# Mutating a minibinder against a GP-PDE domain-containing protein

The target was a GP-PDE domain-containing protein from Gammaproteobacteria, or possibly one domain of it: MKFIAHRGLFQGPDKDKENNPDQIREALGKGFDVEINLRCDESNNLFLGHDYNQYPISKDFLLDSIDRFWIHCKDLEALNHINLFQDANYFWHQEDDYTLTSKNFVWVYPGKKLLKNSILVMPEWDMEVSKIKLDKEIFGVCSDYVLELRESNS

The starting design was an 82-residue minibinder: GLTDEQLNAIYEREIEILEREVEILEAFLKFLKEHFNVETDPEAKAATRLTYREVRKLEREIHRLRRAIRRRNGEPPVSPPL

The predicted pose of the binder on its target:
Amino acid sequence: MKFIAHRGLFQGPDKDKENNPDQIREALGKGFDVEINLRCDESNNLFLGHDYNQYPISKDFLLDSIDRFWIHCKDLEALNHINLFQDANYFWHQEDDYTLTSKNFVWVYPGKKLLKNSILVMPEWDMEVSKIKLDKEIFGVCSDYVLELRESNS
Amino acid sequence: GLTDEQLNAIYEREIEILEREVEILEAFLKFLKEHFNVETDPEAKAATRLTYREVRKLEREIHRLRRAIRRRNGEPPVSPPL
Repeated sequence: MKFIAHRGLFQGPDKDKENNPDQIREALGKGFDVEINLRCDESNNLFLGHDYNQYPISKDFLLDSIDRFWIHCKDLEALNHINLFQDANYFWHQEDDYTLTSKNFVWVYPGKKLLKNSILVMPEWDMEVSKIKLDKEIFGVCSDYVLELRESNS
Repeated sequence: GLTDEQLNAIYEREIEILEREVEILEAFLKFLKEHFNVETDPEAKAATRLTYREVRKLEREIHRLRRAIRRRNGEPPVSPPL
């Protein structure tokens, strides 16, 4: 089962650390895959950030860990640019119940019915973290609490 | 009924109220972090988790309201809170 650190977070919400490259490196170092929010400006400069171009990043930042990133494109410029990266696992997701990533994983909007081999997203929105039991038939979970979830469900 | 402008104005006021509630809850989260070890104190940890869950609920509602306004105005959607 894949444990995916939501915006690099792994031990609970922290607005100051979301999409922060140092936080992402820490999550990678703990063995997590990482969901990142990718943005791109008109000059093809890359950034991480939920609502704006918060952290400039290099192409090497993406390439060095490309097989461990779940890339949520936050603007159309990012979506158009990231498709040039052959190995990238990226997706466009708004409010649809389901979307497919570029590597054919099903990304499930929080609270919606899970499919086999799908990604469970933010289960802590609907229940206490201590009560979350992960179905072994899902491919992975994306959460702010992946450290506790991995320890409780390994 | 209400006009599109009137409906948008109602939703904008609801968003303002919800944003104030988020500010209050975030101040409580800051208080917990400053006065307790939120990682090890069971009561502070539980209060922090419940408060974050409420903040996320309010952020989802704010997003729904903003999306409704943009849809009514024929505008493209903005990034969701995910």

The site on the target consisted largely of loops. It offered nonpolar surface at Pro13, Tyr109, Pro110 and Trp125, positive charge at Arg7, Lys15 and Lys74, and negative charge at Glu95, Asp126 and Glu148. All structures and outcomes described here were computed, and none was measured. Each candidate was made by mutating the running best, initially the starting design.

1. Y52W replaced a tyrosine in the binder's second helix. Its contacts were unknown, because the starting design could not be placed reliably on the target. What the mutation did was greatly boost predicted binding. Trp52 lay against target Pro13 and Lys15, and its larger ring probably helped anchor the helix to that loop. This candidate became the running best.

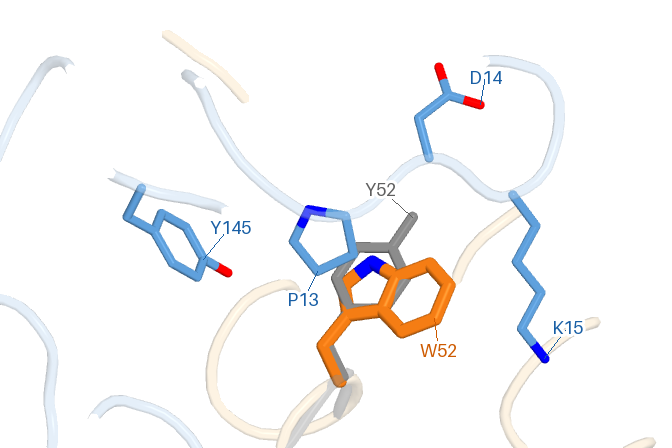
Y52W is shown with the old side chain in gray, the new one in orange, and target Pro13, Asp14, Lys15 and Tyr145 in blue. Each close-up shows one of several predicted models, with close polar atoms joined by dashes; the text counts only contacts that most of the models share.

2. R56H and L82T changed the second helix and the C-terminal tail. Binder Arg56 had touched target Trp125 and formed salt bridges with Glu18 and Asp144, but lay near the like-charged Lys15. Binder Leu82 had contacted target Tyr109, Pro110 and Trp125, its backbone hydrogen-bonding to Arg7, His50 and Lys74. The pair appeared beneficial to predicted binding and was carried forward. His56 stayed against target Trp125, while the Thr82 backbone bonded to target His6 and Arg7. Relief of charge repulsion or a better-seated tail could have been responsible.

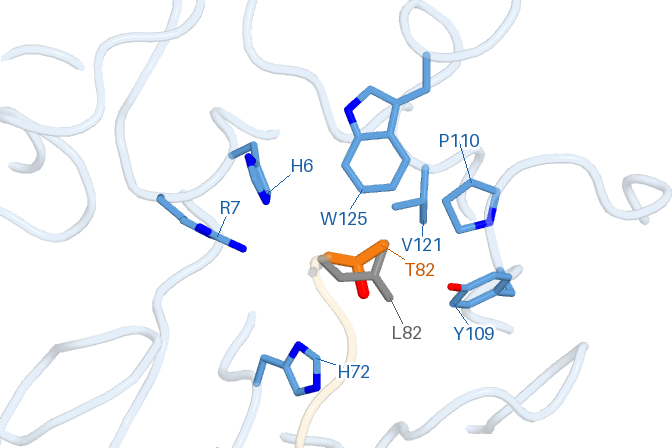
L82T is shown with target His6, Arg7, Tyr109, Pro110 and Trp125.

3. R49L and E59S removed charges from the second helix. Binder Arg49 had paired with target Glu148 and rested on Val129 and Tyr145, while binder Glu59 had paired with target Lys15. Predicted affinity after these mutations was greatly reduced. No reliable binding position remained, suggesting that one or both side chains had helped orient the helix.

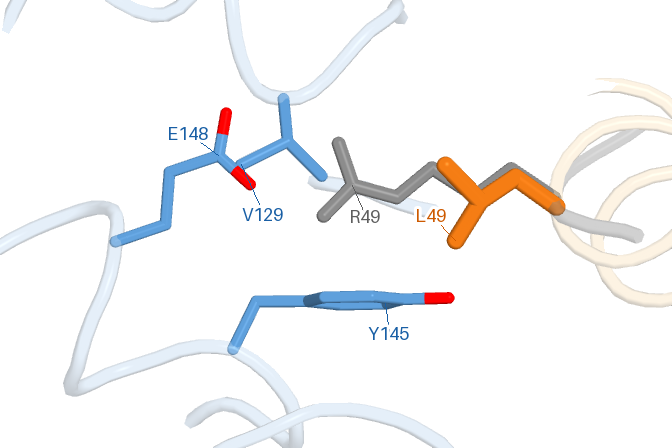
R49L is shown with target Val129, Tyr145 and Glu148.

4. H56P replaced the histidine lying against target Trp125. Following this mutation, modelled binding was much weaker. Pro56 still touched that tryptophan, but binder Arg60 left it, and binder Arg49 left target Val129. Proline lacks a backbone amide hydrogen and probably distorted the helix.

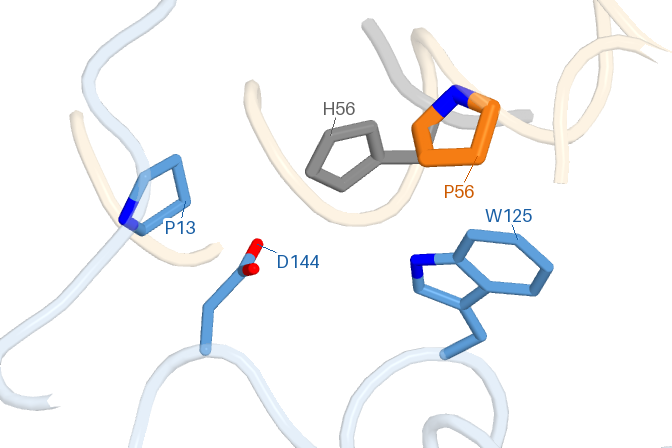
H56P is shown with target Pro13, Trp125 and Asp144.

5. K45T and T82L changed a second-helix lysine that grazed target Glu148 and the terminal threonine, whose backbone bonded to target His6 and Arg7. Their net effect was to reduce predicted binding. Thr45 made no lasting contact. Leu82 reached target Tyr109 and Lys74 but lost His6, and binder Pro81 left target Trp125. The tail may have fitted less well, although K45T could also have contributed.

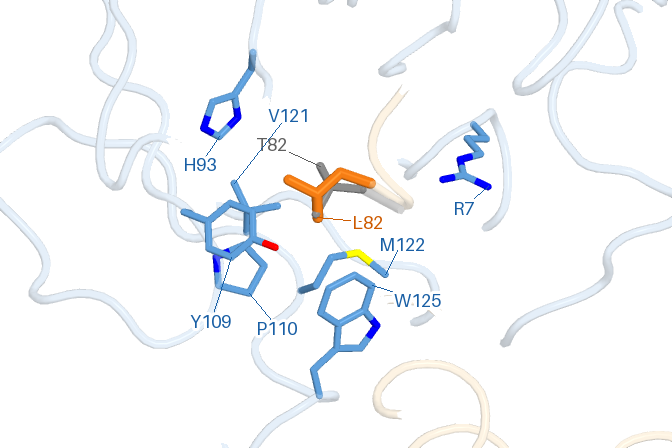
T82L is shown with target Arg7, Tyr109, Pro110 and Trp125.

6. H56V and T82N replaced residues that both touched target Trp125, the threonine also bonding to target His6 and Arg7. The pair appeared highly detrimental to predicted binding. The binder could no longer be placed with confidence, so no contacts were available to explain the loss.

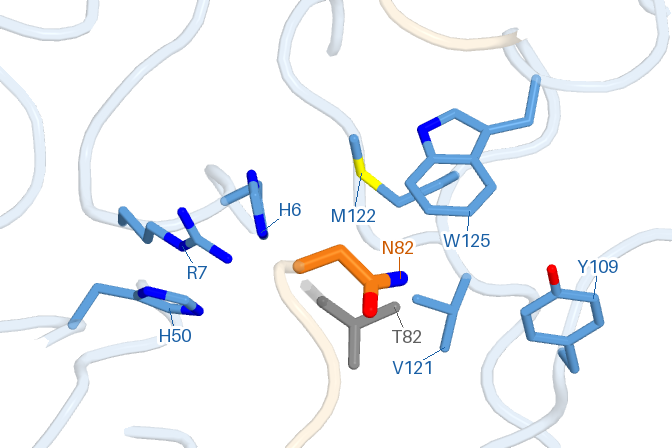
T82N is shown with target His6, Arg7, Tyr109 and Trp125.

7. W52Y and T82F changed the tryptophan on target Pro13 and Lys15 and the threonine beside target His6 and Arg7. Computed affinity after these mutations was far lower. Tyr52 retained only target Pro13. Phe82 spread across target His93, Tyr109, Pro110, Val121 and Trp125, but its backbone bonded to Lys74 instead of His6 and Arg7. The added nonpolar contact apparently could not offset the losses.

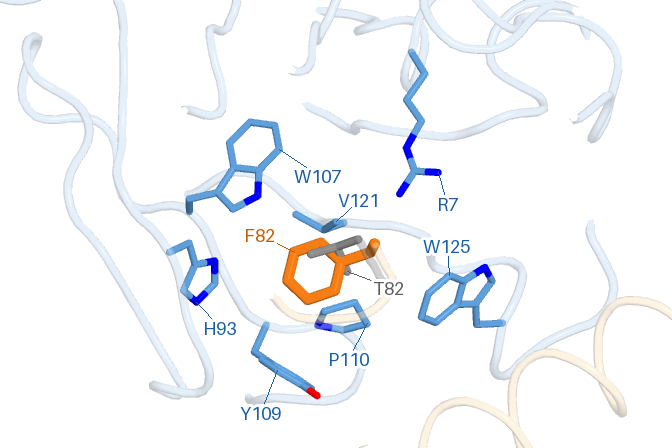
T82F is shown with target His93, Tyr109, Val121 and Trp125.

8. I24R and E26D altered the first helix, where binder Ile24 had no stable target contact and binder Glu26 paired with target Lys15. Following these mutations, predicted binding was essentially unaltered, and neither was kept. Arg24 found no partner, and the shorter Asp26 only brushed target Lys15. The salt bridge seemed dispensable, perhaps because binder Glu59 also paired with that lysine.

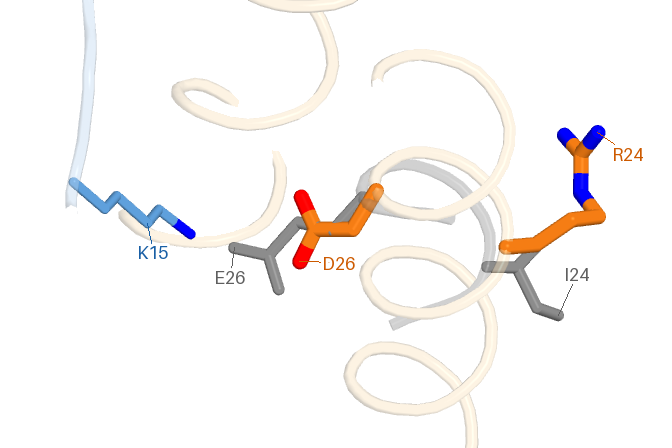
E26D and I24R are shown with target Lys15.

9. W52Y and P77Y replaced the tryptophan on target Pro13 and Lys15 and a tail proline that lightly touched target Gln94. What they did was sharply reduce predicted binding. Tyr77 settled against target Trp92 and Gln94, but binder Tyr52 and Glu59 both lost target Lys15. Hydrogen bonds to target Glu95 and Lys74 also disappeared, suggesting a disturbance across the interface.

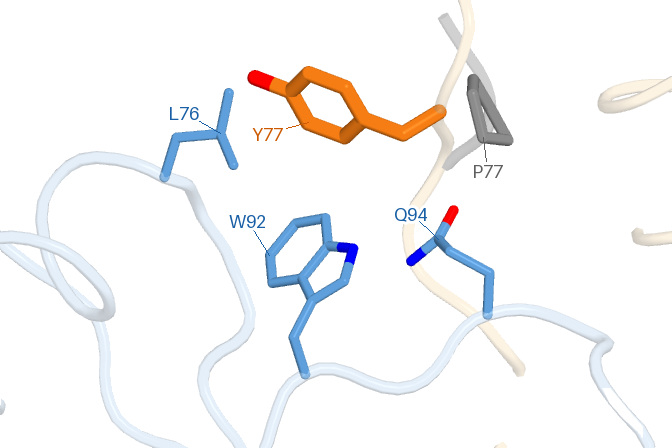
P77Y is shown with target Leu76, Trp92 and Gln94.

10. T48N and H63W changed the second helix. Binder Thr48 had no persistent target contact, whereas binder His63 touched and hydrogen-bonded to target Glu95. The pair appeared beneficial to modelled binding and entered the running best. Asn48 remained unengaged, and Trp63 lay against target Glu95 without the hydrogen bond. Binder Arg71 gained a salt bridge to that glutamate, binder Ser79 switched its hydrogen bond from target Lys74 to Gln94, and binder Pro80 met target Tyr109. The larger ring may have encouraged this rearrangement, but neither mutation was tested alone.

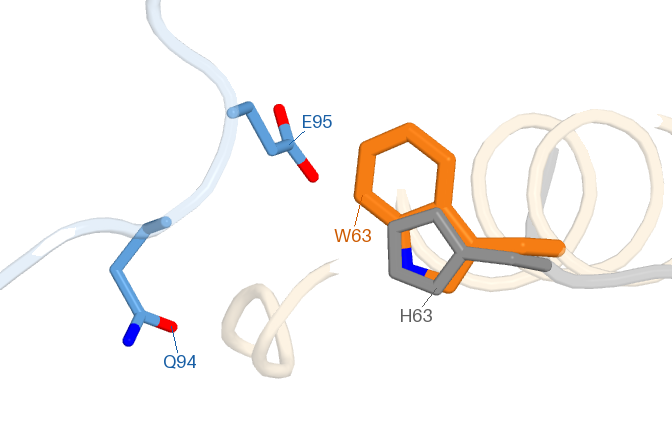
H63W is shown with target Gln94 and Glu95.

11. Y11D and E26D replaced a first-helix tyrosine without lasting target contact and the glutamate paired with target Lys15. Predicted affinity after these mutations was about the same, and the running best stood. Neither aspartate engaged the target steadily, again suggesting that this salt bridge contributed little.

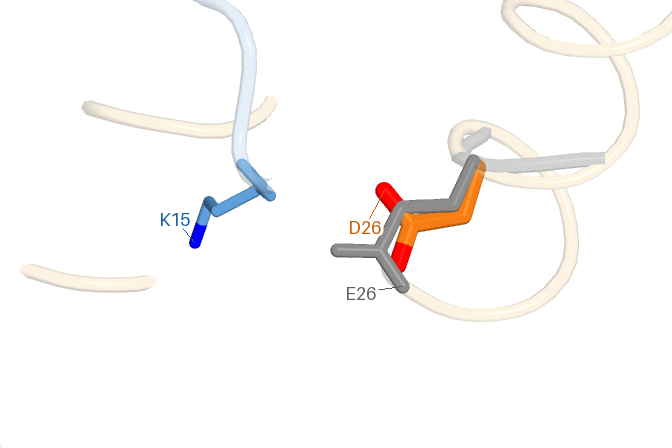
E26D is shown with target Lys15.

12. W52Y and T82L restored starting residues. Binder Trp52 had covered target Pro13 and Lys15. In the running best, binder Thr82 bonded to target His6 and Arg7 and touched Tyr109, Pro110, Val121 and Trp125. Following the reversions, predicted binding was greatly reduced. Tyr52 lost target Lys15, Leu82 lost target His6 and Val121, and binder Lys33 lost its salt bridge to target Asp14. Both helices and the tail seemed to have loosened their hold.

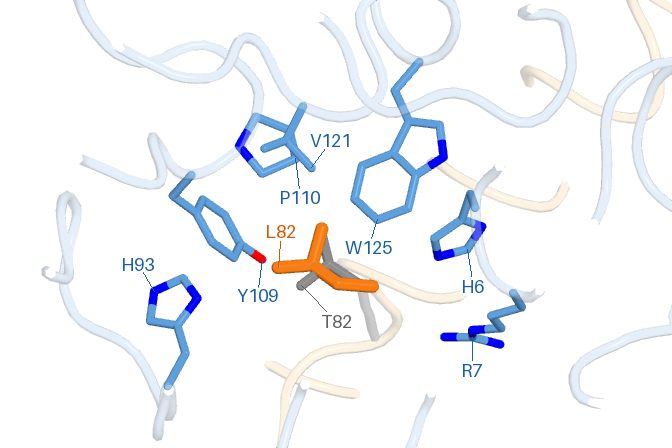
T82L is shown with target His6, Arg7, Val121 and Trp125.

13. R60M and P80S changed the second helix and tail. Binder Arg60 had rested on target Trp125 and paired with Asp126. Binder Pro80 had touched target Gln94 and Tyr109, its backbone bonding to His50. Their combined effect was to lower predicted binding. Met60 only grazed target Glu95 and Tyr109, while Ser80 hydrogen-bonded to target Lys74, His93 and Gln94. These new bonds apparently did not repay the contacts surrendered.

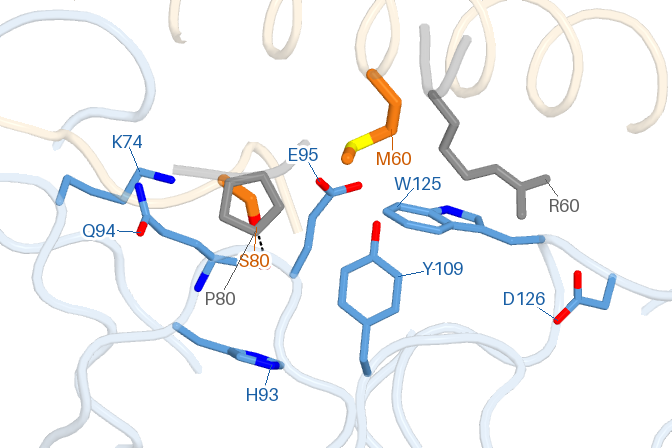
P80S and R60M are shown with target Lys74, His93, Gln94, Trp125 and Asp126.

14. H56Y and R71E altered the second helix. In the running best, binder His56 touched target Pro13 and Trp125 and hydrogen-bonded to the latter, while binder Arg71 paired with target Glu95. The mutations appeared detrimental to predicted binding. Tyr56 kept the packing but bonded to target Asp144 instead, and Glu71 made no stable contact. The redirected hydrogen bond or the charge reversal near target Glu95 might have explained the decline.

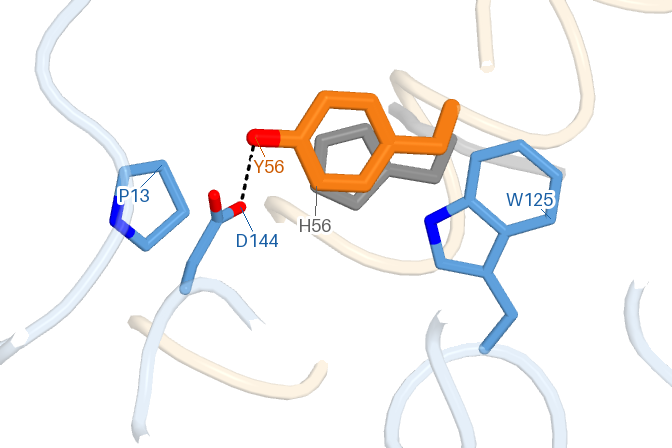
H56Y is shown with target Pro13, Trp125 and Asp144.

15. W52Y alone shrank the ring lying on target Pro13 and Lys15. Predicted affinity after this mutation was reduced. Tyr52 reached only the proline, and binder His56 lost its own contact there. This isolated comparison suggested that tryptophan was favored because it spanned both target residues.

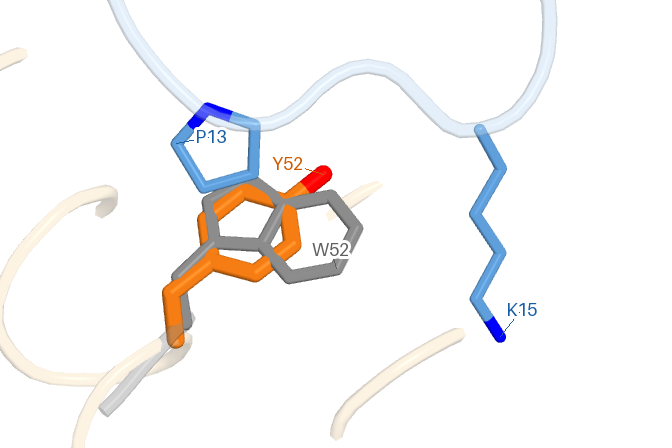
W52Y is shown with target Pro13 and Lys15.

16. H56I replaced the histidine that touched target Pro13 and hydrogen-bonded to Trp125. Following this mutation, computed binding was reduced. Ile56 kept only nonpolar contact with target Trp125, while binder Arg53 left that tryptophan and binder Arg60 lost target Asp126. Histidine's compact polar ring probably suited this position better than a branched hydrocarbon.

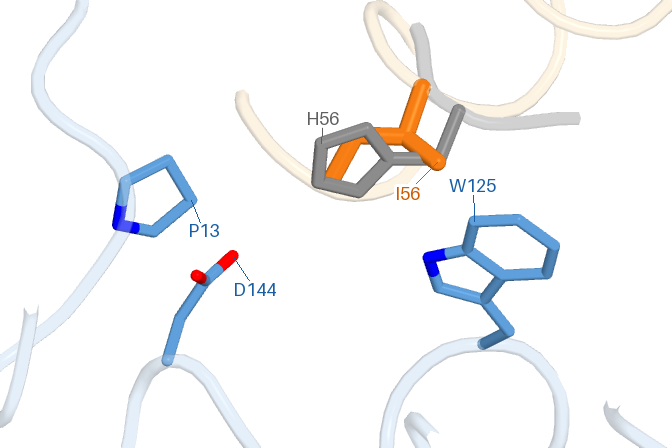
H56I is shown with target Pro13, Trp125 and Asp144.

17. R67F and T82D changed a second-helix arginine lying against target Glu95 and the terminal threonine bonded to target His6 and Arg7. What they did, in essence, was leave predicted binding as it was, and neither was retained. Phe67 still touched target Glu95. Asp82 kept the backbone bond to target His6, lost Arg7, and added hydrogen bonds to His93 and Trp107. Gains and losses along the tail may have balanced.

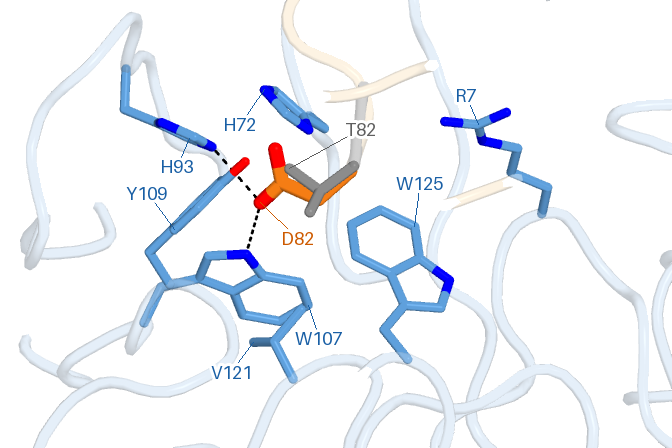
T82D is shown with target His93, Trp107, Tyr109 and Trp125.

18. H56I and T82F replaced the histidine bonded to target Trp125 and the threonine bonded to target His6 and Arg7. The pair appeared severely detrimental to predicted binding. Both new side chains touched target Trp125, but those hydrogen bonds vanished. Because the loss exceeded that of H56I alone, Phe82 probably added its own penalty, perhaps by displacing the terminal backbone.

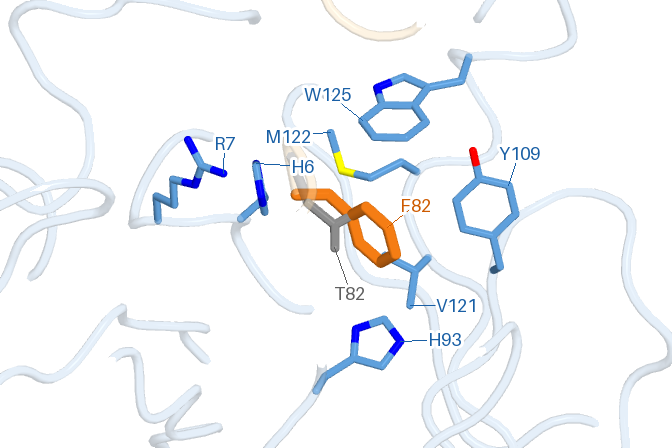
T82F is shown with target His6, Arg7, His93 and Trp125.

19. E26W and R60L replaced the glutamate paired with target Lys15 and the arginine spanning target Trp125 and Asp126. Modelled affinity after these mutations was lower. Trp26 lay against target Lys15, but Leu60 merely skimmed target Glu95 and Tyr109, and binder His56 lost its hydrogen bond to target Trp125. The resemblance to candidate 13 pointed to the missing arginine, although its effect was never isolated.

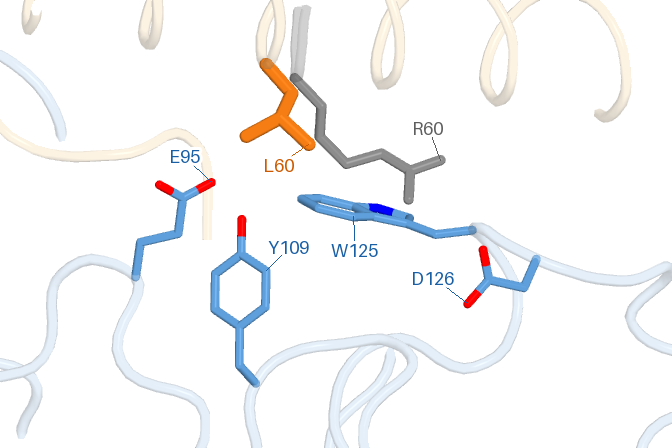
R60L is shown with target Glu95, Tyr109, Trp125 and Asp126.

The best design overall was candidate 10, which carried T48N, Y52W, R56H, H63W and L82T. It had a confidently modelled interface and was predicted to bind far better than the starting design.

Its sequence was: GLTDEQLNAIYEREIEILEREVEILEAFLKFLKEHFNVETDPEAKAANRLTWREVHKLEREIWRLRRAIRRRNGEPPVSPPT

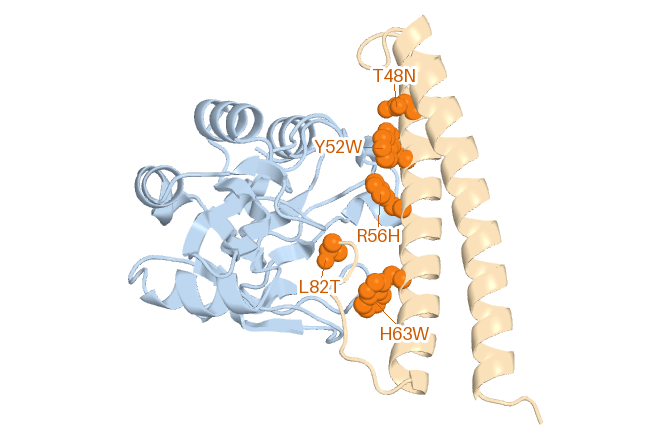
The final complex is shown with the target in pale blue, the binder in pale orange, and side chains that differ from the start as orange spheres.

The predictions favored a binder that engaged this target mainly through its second helix and tail. The firmest preferences were tryptophan at binder position 52, broad enough to cover target Pro13 and Lys15, and histidine at 56, able to both touch and hydrogen-bond to target Trp125. Tyrosine at 52 and proline or isoleucine at 56 each weakened predicted binding on their own.

The other preferences rested on paired mutations and were less certain. At binder position 82, the predictions favored a small polar residue that preserved the backbone bond to target His6, as threonine and aspartate did. Candidates with leucine or phenylalanine there fared worse, as did the one pairing asparagine with H56V. Binder Trp63 and Arg71 against target Glu95 accompanied better predicted binding. The models also favored keeping binder Arg49, Glu59 and Arg60 opposite target Glu148, Lys15 and Asp126, respectively, whereas the salt bridge from binder Glu26 seemed expendable. The main change they disfavored was giving up these well-placed polar contacts for more hydrophobic side chains.